# Mutating a nanobody against a tapeworm thioredoxin domain

The target was a thioredoxin domain-containing protein from Taeniidae, a family of tapeworms.

Target sequence: MSKYEGSVQELDPHRLGQIEKQSRYSKTTHVILFYAAWCGHCEDLMSTFNEAAKVLSAKYSDIAFGKIDASKYKQELVHHDIKGYPTLMTLVDGNYKKFSGKRTLENISDFVGNSMSK

Starting nanobody: QVQLQESGGGLVQAGGSLRLSCAASGRTSSIEAMGWFRQAPGKEREFVAAVRWSDGKTYNADSVKGRFTISRDNAKNTVSLQMNSLKPEDTAVYYCAALVYNAGTGLFYDYWGQGTQVTVSS

In silico complex, binder last:
Amino acid sequence: MSKYEGSVQELDPHRLGQIEKQSRYSKTTHVILFYAAWCGHCEDLMSTFNEAAKVLSAKYSDIAFGKIDASKYKQELVHHDIKGYPTLMTLVDGNYKKFSGKRTLENISDFVGNSMSK
Amino acid sequence: QVQLQESGGGLVQAGGSLRLSCAASGRTSSIEAMGWFRQAPGKEREFVAAVRWSDGKTYNADSVKGRFTISRDNAKNTVSLQMNSLKPEDTAVYYCAALVYNAGTGLFYDYWGQGTQVTVSS
């Protein structure tokens, strides 16, 4: 069980790169929110994302949550296929999956659970 | 779809003032926010200030609070950044940015200007 229940790590491109390299050799599923920090509309999703982190980290031991301001780091993230904000992805065994659908706690939880079960 | 044009950059002495402007053109009806970022050589791009279109709420980085004021004009497609009490640390390329909502995708998309140089001499 993580000592940081439900905590979401703020990432920069360097740390994201480390996570991507480690993902191929780790059982940890990373759930990553690509957001735009200066947009007020993203604040509503952030609340839901934080709650998802809390709930899912209590349920699973091999899961980590992060977020990165993709508008700030747009050039560094050109290869991540971020077409708009917010974009939610899981990273499992070096592979990204992108969330689609209504951004509710239930739908995000199902998406993450499905990404973990493959 | 949205084009941004900055103006007003230049050289100014420390303690001085400068006003940046940014005009949006193209498909501007779905602009949700406009603002300013800056990047000094060798540093990460950082947020400076923004204004939300729907209600006029402003956002300011702590480093510029009390010195910089963002406003939108009556055309609603233009924002200005009034920069007072300028310091050498404010030297950077200043980029205008806009967030535009696309109802078809449900996502917000950012658009960026080419940047304007602000240099503050001591």

The site centered on the target's W38, C39, G40 and H41 and a neighboring loop running from K83 to P86, with charged residues such as E43, K74 and R103 around them. Numbering is sequential along each chain and follows no antibody scheme.

At the start, the binder's A33, F37, F47, A50, A97 and L99 gathered around target W38, while its CDR3 loop ran alongside target Y85. All structures and binding effects described here were computed, and none has been tested in an experiment. Each mutant was compared with the parent sequence, meaning the best design up to that point.

## G106D

With G106D in CDR3, computed binding went up. The glycine had hydrogen-bonded to target R103 through its backbone. Aspartate kept that bond and added a salt bridge to the same arginine, a pairing of opposite charges that probably explains the gain. The mutation joined the parent sequence.

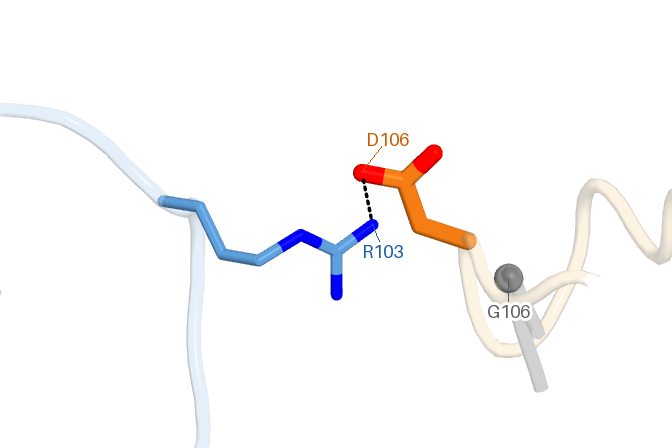
G106D beside target R103, with the old side chain in gray, the new one in orange and target residues in blue. Each close-up shows one of several predicted models, with close polar atoms joined by dashes; the discussion ignores those that don't recur across predictions.

## D106Q

The predicted effect of D106Q was negative. Glutamine preserved the backbone hydrogen bond to target R103 but, being neutral, lost the salt bridge. This suggests that the charge mattered and that polarity alone was no substitute. The parent sequence kept D106.

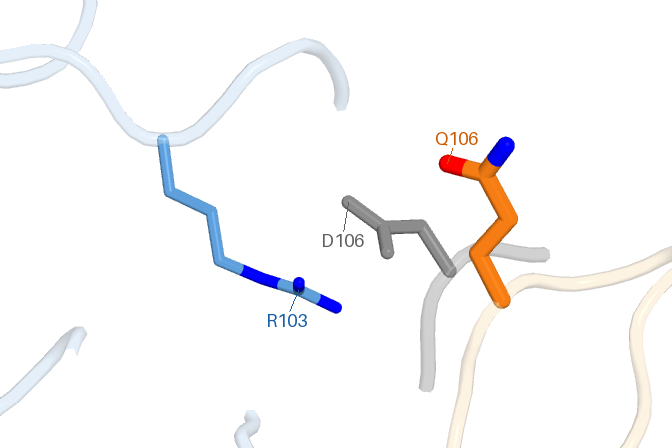
D106Q beside target R103.

## L99N/F108I

The CDR3 double mutant L99N/F108I was strongly disfavored by the calculation. Leucine had rested against target W38 and C39, whereas asparagine reached only W38. Isoleucine retained phenylalanine's contacts with target H41 and Y85, including the backbone bond to Y85, and traded L45 for C39.

Placing a polar amide in hydrophobic surroundings may have been costly, but the two mutations came together and their effects cannot be separated. Neither was kept.

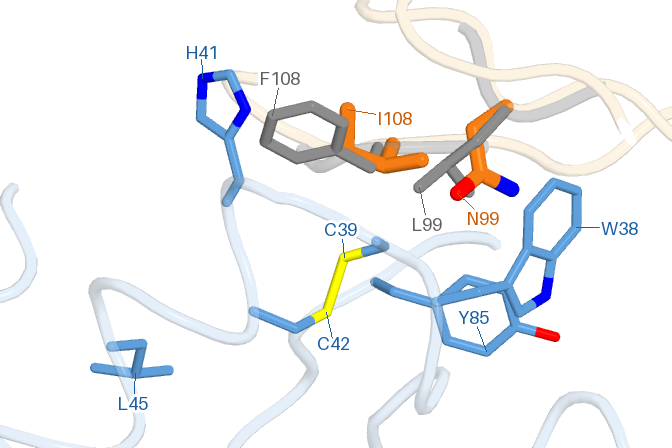
L99N/F108I with target W38, C39, H41, L45 and Y85.

## D110Q

D110Q, also in CDR3, made the nanobody less likely to bind, by the model. Aspartate had formed a salt bridge with target K74 and both touched and hydrogen-bonded to target Y85. Glutamine exchanged these for contact with target W38 and a hydrogen bond to S71, apparently a poor trade for a charged anchor. D110 stayed.

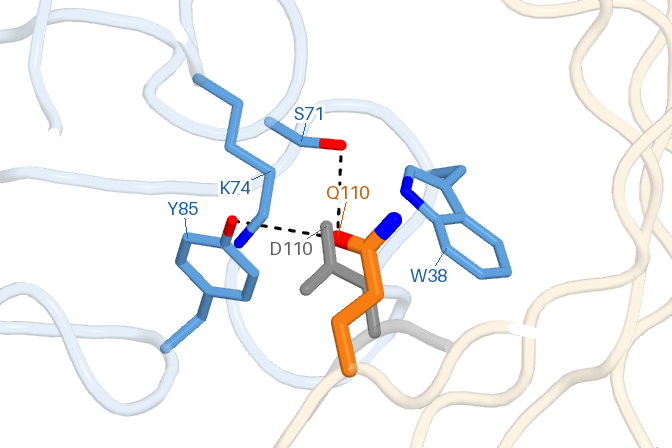
D110Q with target W38, S71, K74 and Y85.

## A97G

A97G left computed binding about where it was. Removing this CDR3 methyl group left little contact between the position and target W38, but binder W112 now met that tryptophan, which may have compensated. The parent sequence retained alanine.

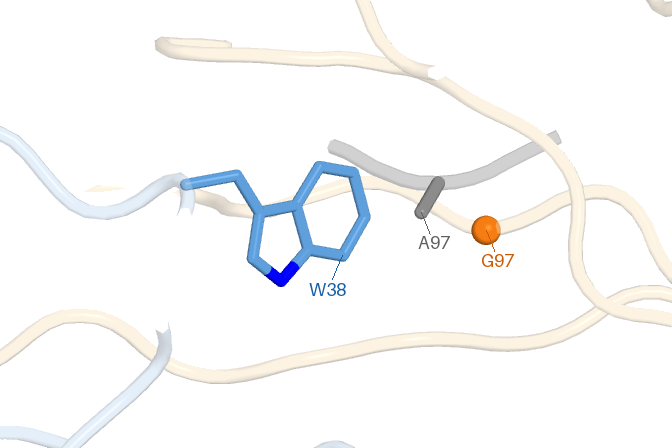
A97G next to target W38.

## L99E

Computed binding fell sharply with L99E. The model could not place this mutant on the target reliably, so there were no new contacts to interpret. Leucine had lain against target W38 and C39, and burying a charge in such a nonpolar spot would be expected to carry a heavy cost in lost hydration. The mutation was discarded.

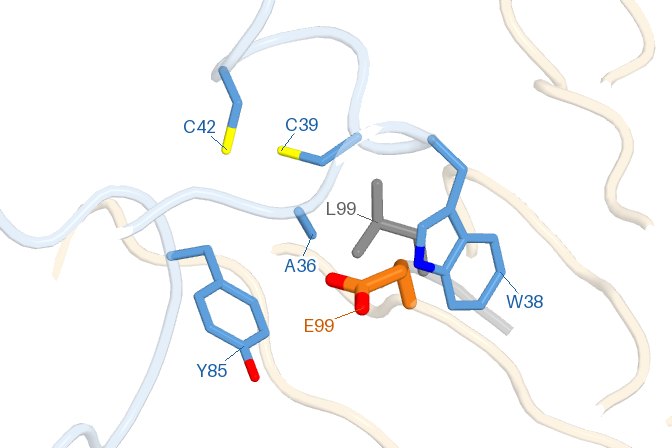
L99E with target A36, W38, C39, C42 and Y85.

## A33K

The calculation showed no real preference for or against A33K in CDR1. Alanine had touched target C39 in the parent's structure, while lysine lay along target W38 and hydrogen-bonded to its backbone. A long side chain evidently fitted here, though the new bond brought no net benefit. A33 was retained.

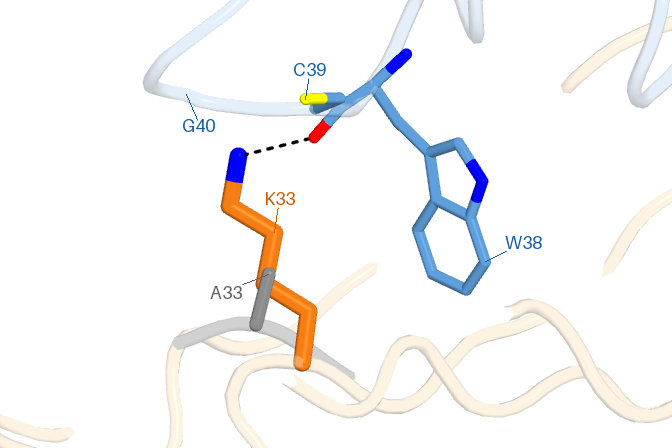
A33K beside target W38, C39 and G40.

## Y109P

For Y109P in CDR3, the predicted effect was roughly neutral. Tyrosine had leaned on target K83 and G84, and proline only grazed that loop. Elsewhere, a salt bridge appeared between binder R52 and target E43. Either the aromatic ring contributed little or such shifts offset its loss. The parent sequence was unchanged.

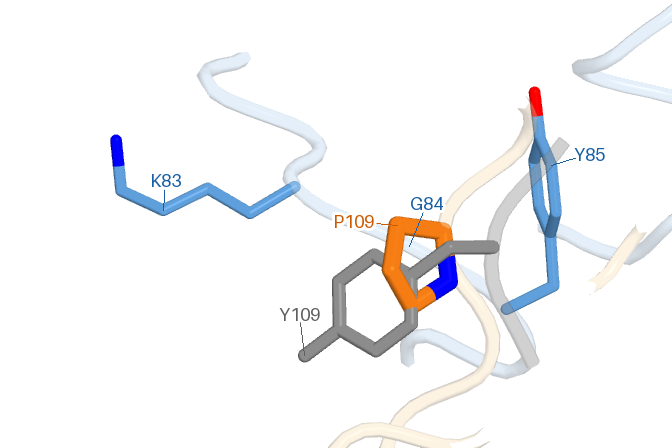
Y109P along target K83, G84 and Y85.

## L99F

The L99F mutant was less likely to bind, by the model. Phenylalanine kept leucine's contacts with target W38 and C39 and also reached A36 and Y85. Touching more of the target did not help, perhaps because the rigid ring crowded a space that suited leucine. L99 remained.

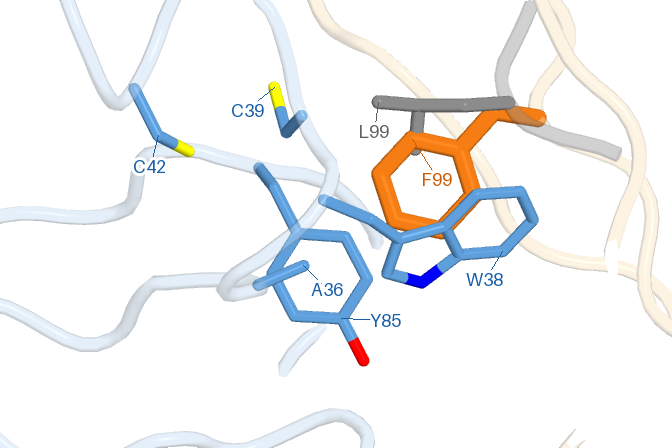
L99F among target A36, W38, C39, C42 and Y85.

## Y59G

Y59G in CDR2 made little difference to computed binding. Tyrosine had touched target G40, and glycine made no lasting contact with the target. That tyrosine contact had also vanished in several other mutants, suggesting it was marginal. The mutation was not adopted.

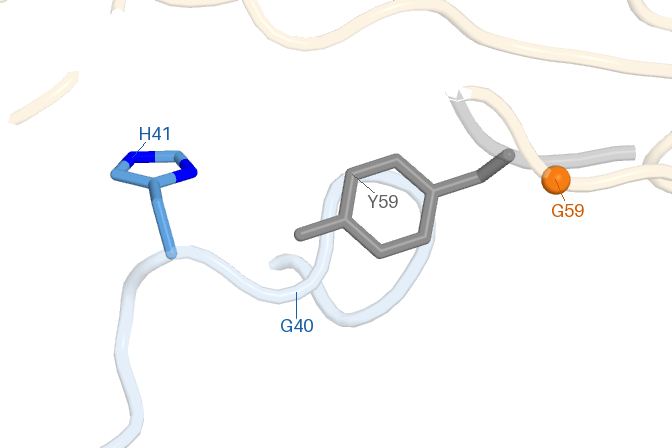
Y59G near target G40 and H41.

## L107I

The calculation disfavored L107I in CDR3. Leucine had spanned target G84, Y85 and P86, but isoleucine missed P86. The two side chains are equal in size, so shape was the likely cause: isoleucine branches closer to the backbone and places its bulk differently. The parent sequence kept leucine.

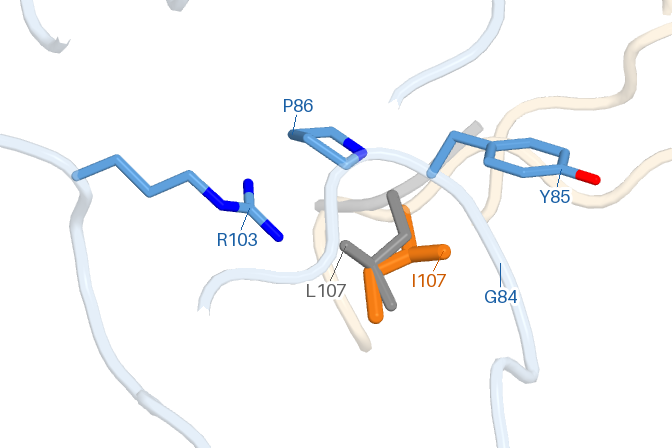
L107I with target G84, Y85, P86 and R103.

## R52H/F108A

R52H/F108A, changing CDR2 and CDR3 together, had a positive predicted effect. Arginine had rested on target H41, whereas histidine only brushed W38 and G40. Alanine gave up phenylalanine's packing against target H41, L45 and Y85 but preserved the backbone-to-backbone hydrogen bond with Y85.

Meanwhile, binder E32 gained a hydrogen bond to the backbone of target G40, and binder A33 and A50 met target W38. Smaller side chains may have let the surfaces settle together, although neither mutation can be credited alone. Both entered the parent sequence.

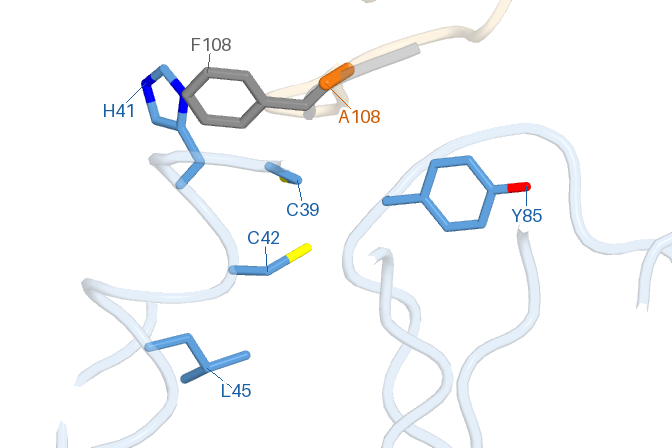
F108A with target C39, H41, C42, L45 and Y85.

## L99Y

With L99Y, the nanobody was far less likely to bind, by the model. Leucine in the new parent sequence touched target W38, C39 and Y85. Tyrosine added target A36 and S71, with a hydrogen bond to the latter. As with phenylalanine, the ring probably brought too much bulk, and burying its hydroxyl may have added a penalty. Leucine stayed.

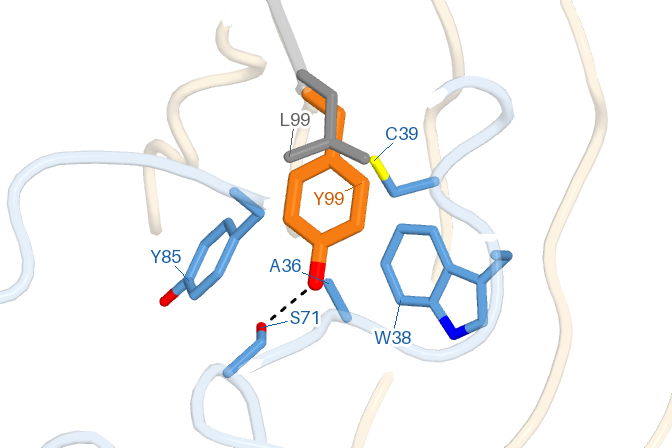
L99Y among target A36, W38, C39, S71 and Y85.

## E32H

The predicted effect of E32H in CDR1 was strongly negative. Glutamate had hydrogen-bonded to the backbone of target G40 and H41, and had also bonded to and lain against the H41 side chain. Histidine kept only the bond to the H41 backbone.

These target residues begin a helix, where exposed backbone NH groups typically welcome a negative charge. A mostly neutral ring was probably a poor replacement, and it was dropped.

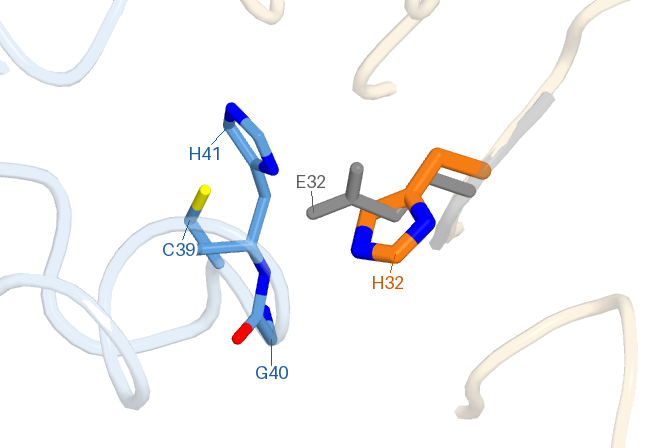
E32H beside target C39, G40 and H41.

## E32D

E32D was favored by the calculation. Aspartate made the same contacts with target G40 and H41 as glutamate had. Elsewhere, binder H52 came to rest against target C39, G40 and E43, while binder D110 lost its hold on target Y85. The shorter acid may have drawn this side of the nanobody closer while preserving its hydrogen bonds. D32 was carried forward.

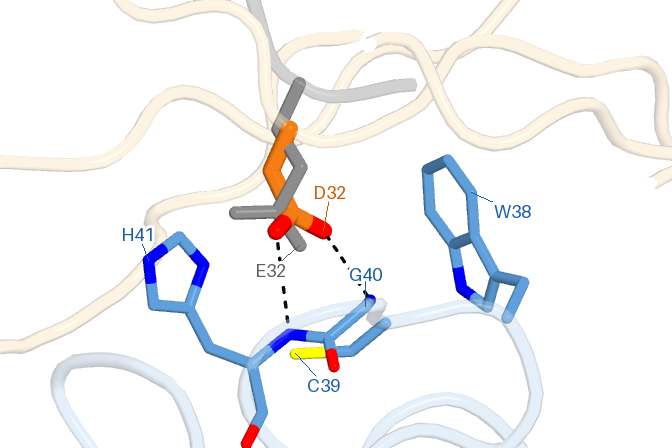
E32D with target W38, C39, G40 and H41.

## D110E

Computed binding rose with D110E. In the parent sequence, aspartate had been left with just its salt bridge to target K74. Glutamate maintained that bridge and restored both the hydrogen bond and the packing with target Y85, presumably because its extra methylene let it reach both partners. The mutation was kept.

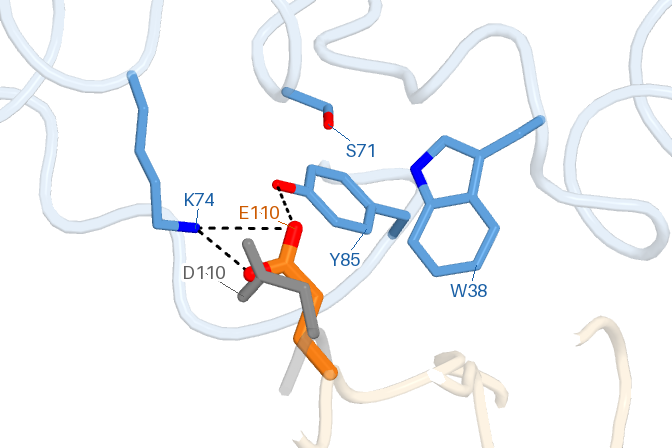
D110E with target W38, S71, K74 and Y85.

## E32D/R52H/G106D/F108A/D110E

The best design overall carried E32D/R52H/G106D/F108A/D110E. By the model, it was far more likely to bind than the starting nanobody, and its interface was predicted with confidence.

Final sequence: QVQLQESGGGLVQAGGSLRLSCAASGRTSSIDAMGWFRQAPGKEREFVAAVHWSDGKTYNADSVKGRFTISRDNAKNTVSLQMNSLKPEDTAVYYCAALVYNAGTDLAYEYWGQGTQVTVSS

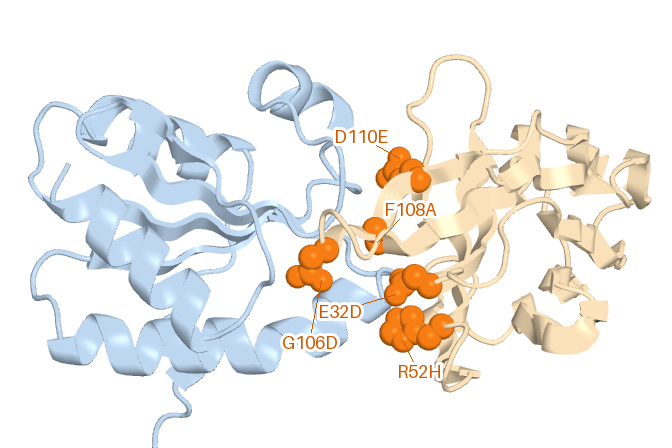
The whole final complex, with the target in pale blue, the binder in pale orange and side chains that differ from the start as orange spheres.

## What this target wants from a binder

The predictions favored a hydrophobic cradle for target W38, built from binder A33, F37, F47, A50, A97 and L99. Leucine was the best residue tried at binder position 99, and it also beat isoleucine at 107, against target G84 to P86. At binder position 108, alanine sufficed for the backbone bond to target Y85, at least when paired with H52.

Around that core, the predictions favored well-placed acids on the binder: a short aspartate at 32 for the backbone of target G40 and H41, an aspartate at 106 for target R103, and a longer glutamate at 110 for target K74 and Y85. Binder H52, K57 and Y59 also engaged target E43 in the final model, though those contacts were not tested separately. The mutations tried at binder positions 33, 59, 97 and 109 made little difference.

The changes to avoid, by these calculations, were replacing any of those acids with a neutral side chain and putting an aromatic ring, a negative charge or possibly a polar amide at binder position 99. Additional contacts alone did not reliably raise predicted binding, which appeared to depend more on matching side-chain charge, length and shape to the site.